Side-chain changes in a minibinder against a MarR-type protein

The target, an HTH marR-type domain-containing protein from Actinomycetes: MPPTEQELDVVDEIAASFEREGLPLITGRVIGWLLISDPPEQSAAQLAEVLGVSRSSISTATRMLTPGGLVERVRTRDSRVELFRIAPDGWSRMLAERHARATAFRRVLEHGLDVLADEPDARRDRLVNVHELYLFLESELPALWERWESRRTGGDR

The starting 65-residue minibinder: SDDDDGGISERKLRLILAVIKYFFSKFYRYIEEHPDDDDEEVKKEYDKMMDGIYLAVILILLSDD

The site on the target runs from E19 to P24, across T60, R63, M64, P67 and G68, to a helical face bearing E97, R101, F105 and Y134. Binder helix 1 lay against target G22 and M64, the following loop passed R63, and helix 2 stretched from P67 to beyond F105. All structures and outcomes here were computed, and none was measured.

Trial 1 made F27R+D37E in the starting design, the current lead at the outset. Binder F27 had rested on target M64, and the D37 backbone had hydrogen-bonded to target R63. For this variant, binding probably deteriorated. No reliable pose emerged, though a charge beside methionine is a plausible liability.

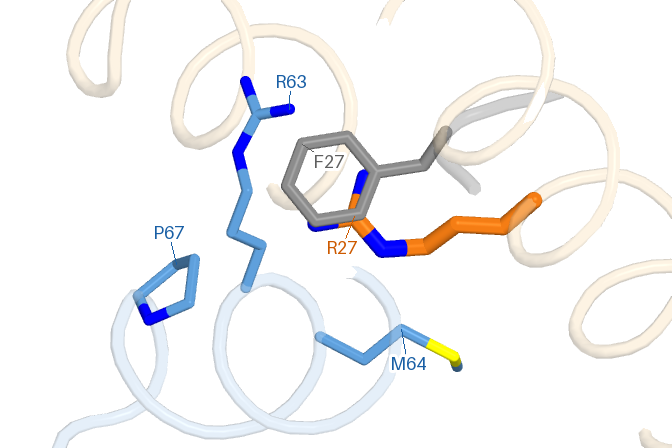
F27R near target R63, M64 and P67, with the old side chain gray, the new one orange and target residues blue. These views use one predicted model apiece and draw its polar contacts as dashes; the description keeps to bonds found in a majority of the models.

Trial 2, F27R+M50F, replaced the same phenylalanine along with binder M50, which lay against target R101. The predicted hold on the target loosened. Placement was again uncertain. The shared F27R is the natural suspect, but it was never tested alone.

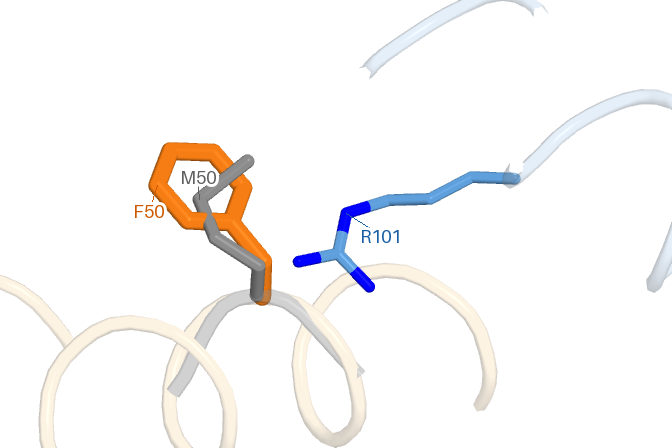
M50F beside target R101, laid onto the earlier pose.

Trial 3 was H34N+I58V. The binder's H34 backbone bonded to target R63, and I58 touched target F105. Relative to the current lead, this gave an equivalent predicted binder and was not kept. N34 retained the bond, which needs no particular side chain, while V58 found other hydrophobic partners in target L133 and Y134.

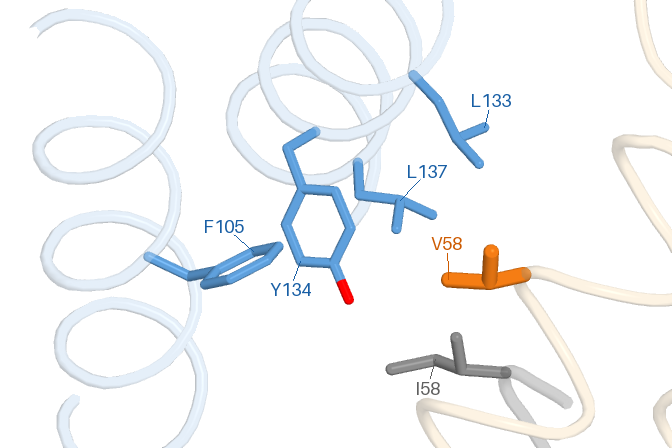
I58V among target F105, L133, Y134 and L137.

Trial 4, D51N+L62P, altered binder D51, salt-bridged to target R101, and L62, which leaned on target R126. Binding probably weakened, and the complex could not be modelled with confidence. Either the lost charge or a proline disturbing the end of helix 2 could be responsible.

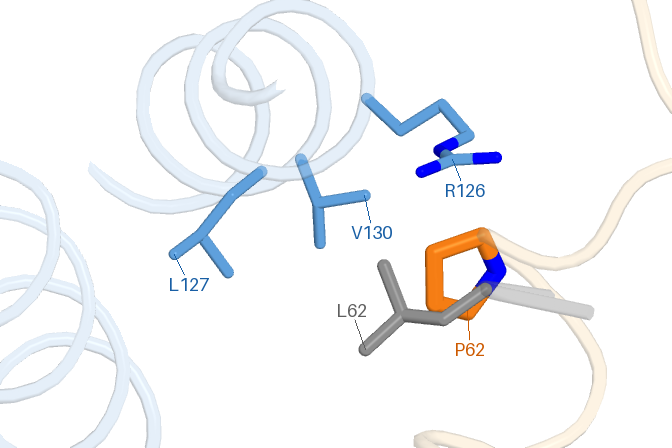
L62P near target R126, L127 and V130, laid onto the earlier pose.

Trial 5 was F24Y+D37A. Binder F24 covered target G22, L23 and M64, while D37 reached target R63 through its backbone. The predicted hold tightened, and this became the current lead. Both new residues kept those contacts, and binder I20 and H34 actually lost theirs, so the contacts do not explain the gain.

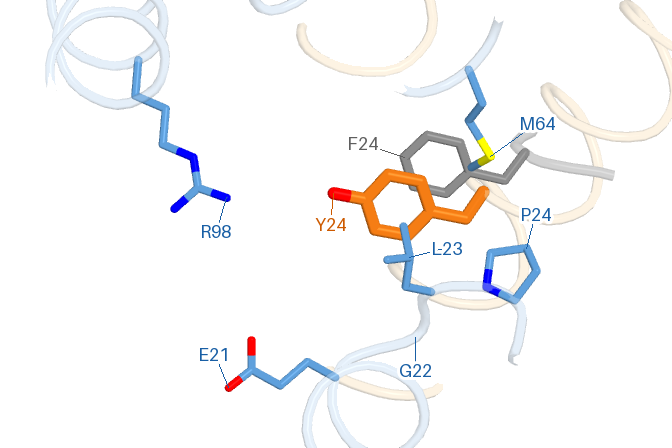
F24Y against target G22, L23 and M64.

Trial 6, Y28V+Y54Q, removed two binder rings. Y28 spanned target P24, I26, T60 and M64, and Y54 lay among target R98, R101, A102 and Y134, bonding to the R98 backbone. The result was a poorer predicted binder. V28 reached only M64, and Q54 only R101, where it bonded to the backbone. Reduced hydrophobic coverage is a likely cause.

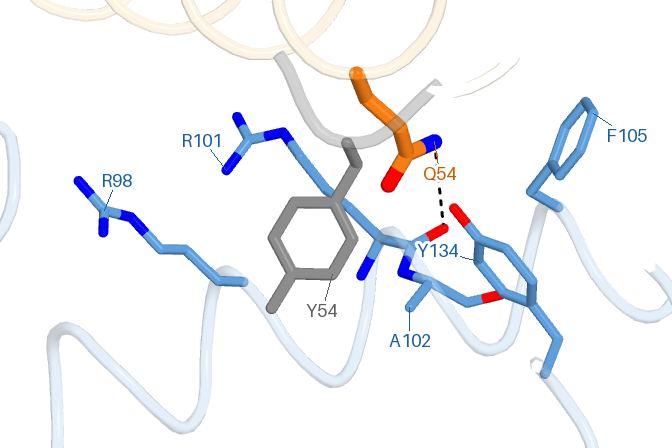
Y54Q with target R98, R101, A102, F105 and Y134.

Trial 7, Y54L+L55V, changed the same binder Y54 and its neighbour L55, which grazed target Y134. Binding probably remained about the same, so the current lead stood. L54 settled on target F105, and V55 made no lasting contact. A nonpolar side chain could apparently stand in for tyrosine without its hydrogen bond.

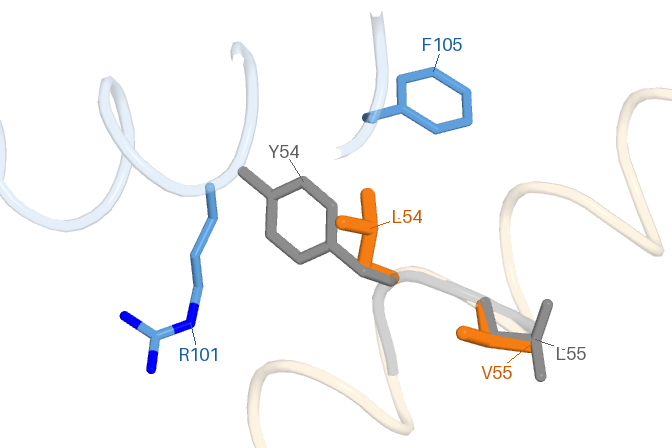
Y54L+L55V near target R101 and F105, with the old binder laid onto the new pose.

Trial 8 was V42W+D47S. Binder V42 brushed target R63 and P67, and D47 paired with target R101 despite the nearby negative charge of target E97. The predicted hold loosened greatly, leaving no trustworthy pose. Tryptophan may have been too bulky, or the salt bridge too valuable to lose.

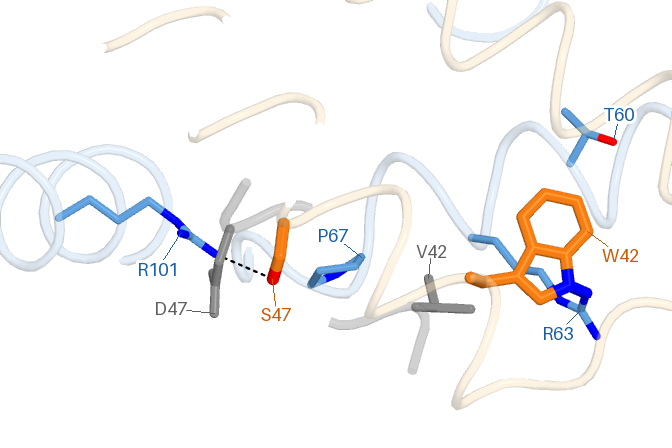
V42W+D47S near target T60, R63, P67 and R101.

Trial 9, I20K+Y54F, changed binder I20, only lightly in touch with target E21 and G22, and took the hydroxyl off Y54, which bonded to the target R98 backbone. This made a far better predicted binder and the new current lead. K20 formed a salt bridge with E21. F54 left R98 and nestled among target R101, A102, F105 and Y134. A complementary charge and a ring free to sit in nonpolar surroundings may both have helped.

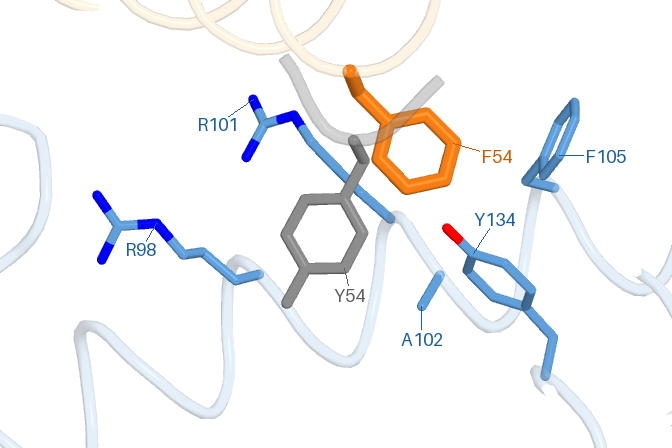
Y54F among target R98, R101, A102, F105 and Y134.

Trial 10 was D39G+Y46F. Binder D39 paired with target R73, and Y46 lay over target P67 and G68. Binding probably deteriorated sharply. G39 lost the salt bridge, and although F46 kept its partners, binder F54 and I58 slipped off target F105. Glycine may also have made the start of helix 2 too flexible.

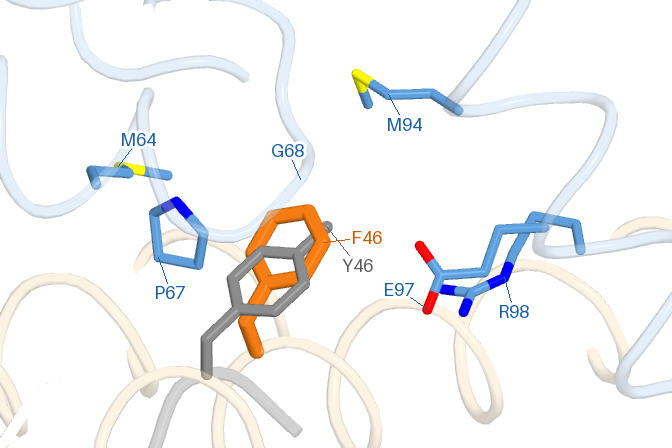
Y46F near target M64, P67, G68 and E97.

Trial 11, K20H+M50D, altered the binder lysine paired with target E21 and the methionine on target R101. The modelled hold loosened. H20 merely skimmed E21 and G22. D50 gained salt bridges to target R98 and R101, but binder F54 and I58 left target F105. The new ion pairs apparently did not repay those losses.

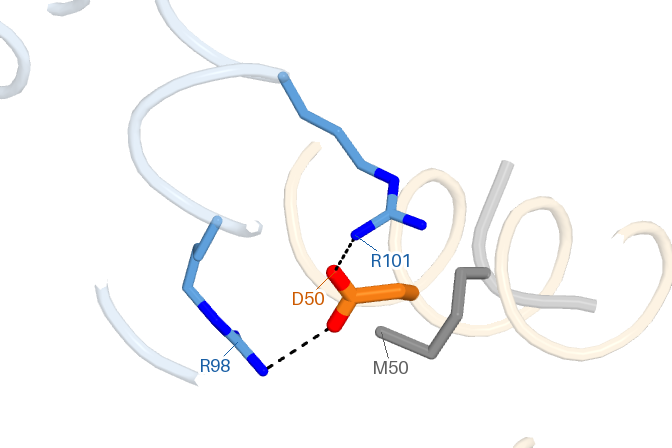
M50D with target R98 and R101.

Trial 12 was Y24E+I58M. Binder Y24 covered target G22, L23 and M64, and I58 met target F105 and Y134. This gave a much poorer predicted binder with no dependable placement. Glutamate seems ill suited to a nonpolar patch beside target E21, although M58 may have contributed.

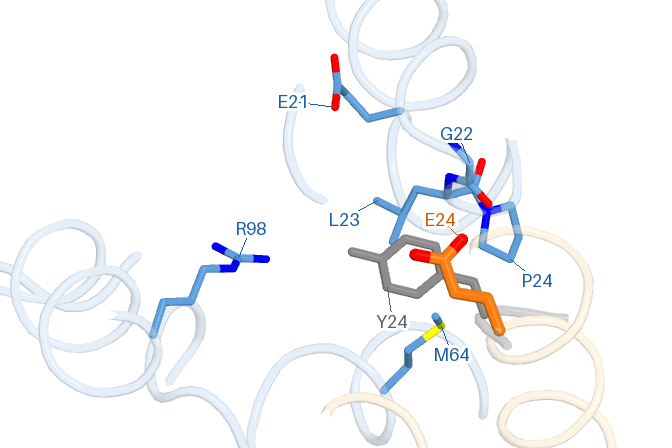
Y24E near target E21, G22, L23 and M64, laid onto the earlier pose.

Trial 13, I31S+V42Q, replaced binder I31, seated on target T60, R63 and M64, and V42, at the fringe of target R63 and P67. Binding probably worsened. Q42 hydrogen-bonded to R63 and pressed against P67, but S31 scarcely reached its former partners. The isoleucine's packing was likely worth more than the added bonds.

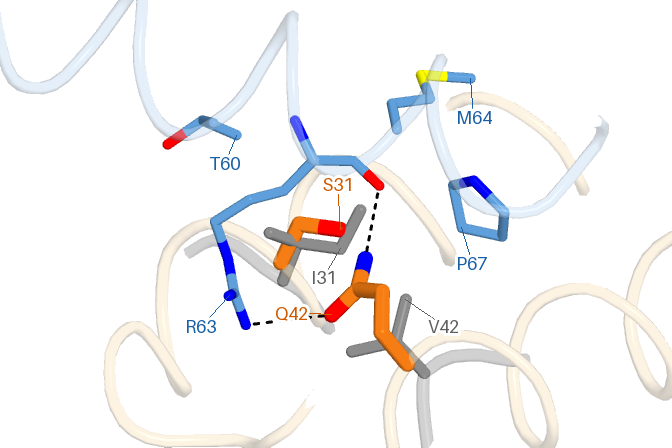
I31S+V42Q with target T60, R63, M64 and P67.

Trial 14 was L17Y+Y28R. Binder L17 hardly met target R20 and E21, whereas Y28 spread across target P24, I26, T60 and M64. The predicted hold tightened, and the variant became the current lead. Y17 lay on target E19 and R20 and hydrogen-bonded to E19, which also gained a salt bridge from binder K21. R28 retained only M64, so the gain may have come from the new contacts around E19.

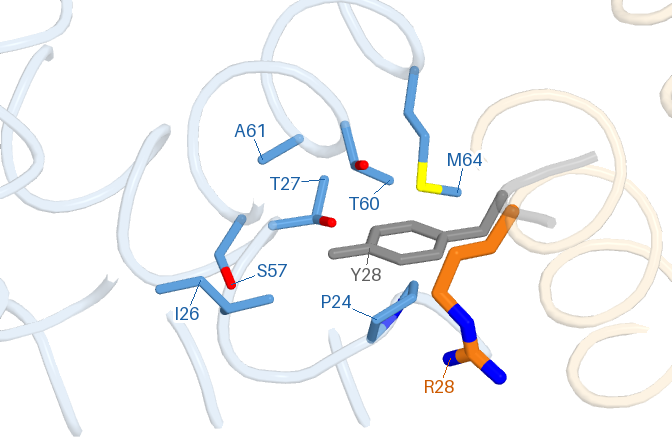
Y28R near target P24, I26, T60 and M64.

Trial 15, E32P+L62V, changed binder E32, glancing off target T60, and L62, now against target V130. It produced a poorer predicted binder. Both contacts survived, but the backbones of binder I31 and H34 lost their bonds to target R63. Proline may have distorted the end of helix 1.

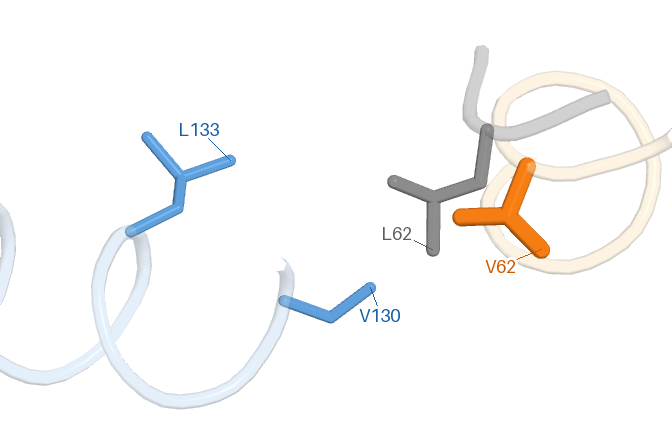
L62V beside target V130 and L133.

Trial 16 was K20D+F54Y. Binder K20 paired with target E21, and F54 sat among target R101, A102, F105 and Y134. Binding probably deteriorated greatly. D20 put a like charge against E21, and Y54 kept only A102 and Y134. This mirrored trial 9, again without separating the two positions.

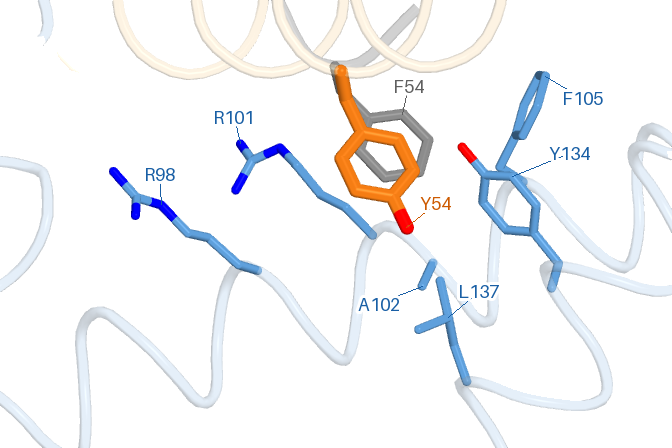
F54Y among target R101, A102, F105 and Y134.

Trial 17, R28E+H34N, altered binder R28, on target M64, and H34, backbone-bonded to target R63. The predicted hold was essentially unchanged, and the current lead stayed. E28 touched target P24 and M64, and N34 kept the bond. The sign of the charge at position 28 seemed to matter little.

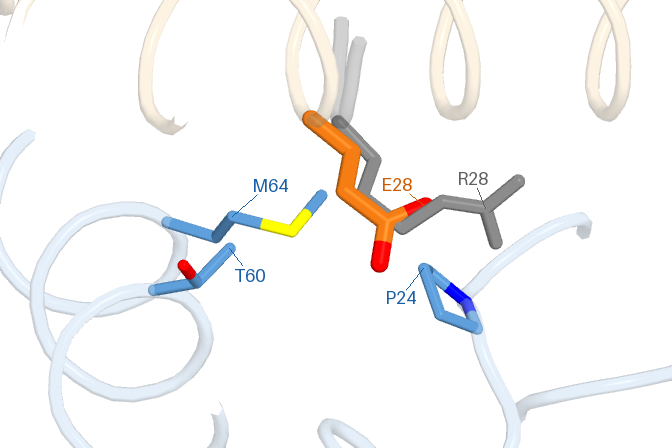
R28E near target P24, T60 and M64.

Trial 18 was P35L+Y46L. Binder P35 just reached target R63, and Y46 covered target P67 and G68. The variant was a far poorer predicted binder. L35 remained marginal, and L46 lost G68. A flat ring may suit this surface better, though removing proline could also have relaxed the loop.

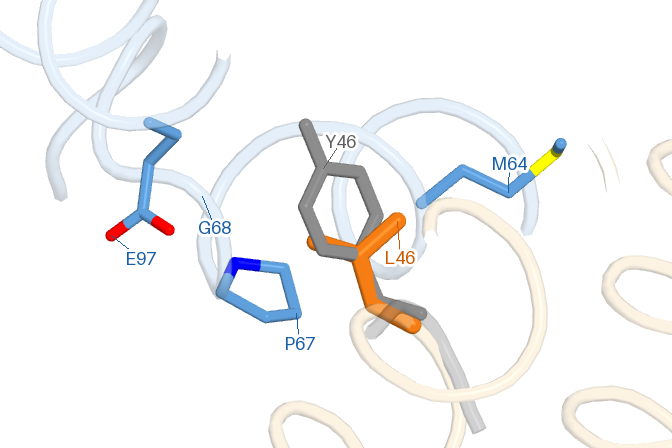
Y46L near target M64, P67, G68 and E97.

The best design came from trial 14 and carried L17Y+I20K+F24Y+Y28R+D37A+Y54F. It was predicted to bind far better than the start, with a confidently modelled interface.

Its sequence: SDDDDGGISERKLRLIYAVKKYFYSKFRRYIEEHPDADDEEVKKEYDKMMDGIFLAVILILLSDD

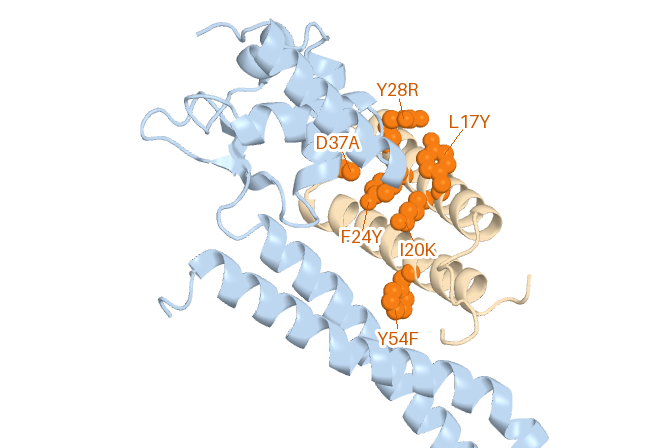
The final complex, with the target pale blue, the binder pale orange and the changed side chains as orange spheres.

Because substitutions came in pairs, the preferences of single positions remain inferences. On binder helix 1, the predictions favor tyrosine at 17 and lysines at 20 and 21 facing target E19 to E21, an aromatic ring at 24 over target G22 and L23, and hydrophobic F27 and I31 on target M64. Binder positions 28 and 34 appear more permissive, and the loop engages target R63 through its backbone.

On helix 2, they favor tyrosine at 46 over target P67 and G68, methionine at 50, phenylalanine at 54 between target R101, A102, F105 and Y134, and aliphatic residues at 58 and 62. Around these sit salt bridges from binder D39 to target R73, K43 to target E97, and D47 and D51 to target R101. The predictions argue against charges at binder 24 or 27, an acid at 20, prolines near the helix ends, and trading hydrophobic packing for extra polar bonds.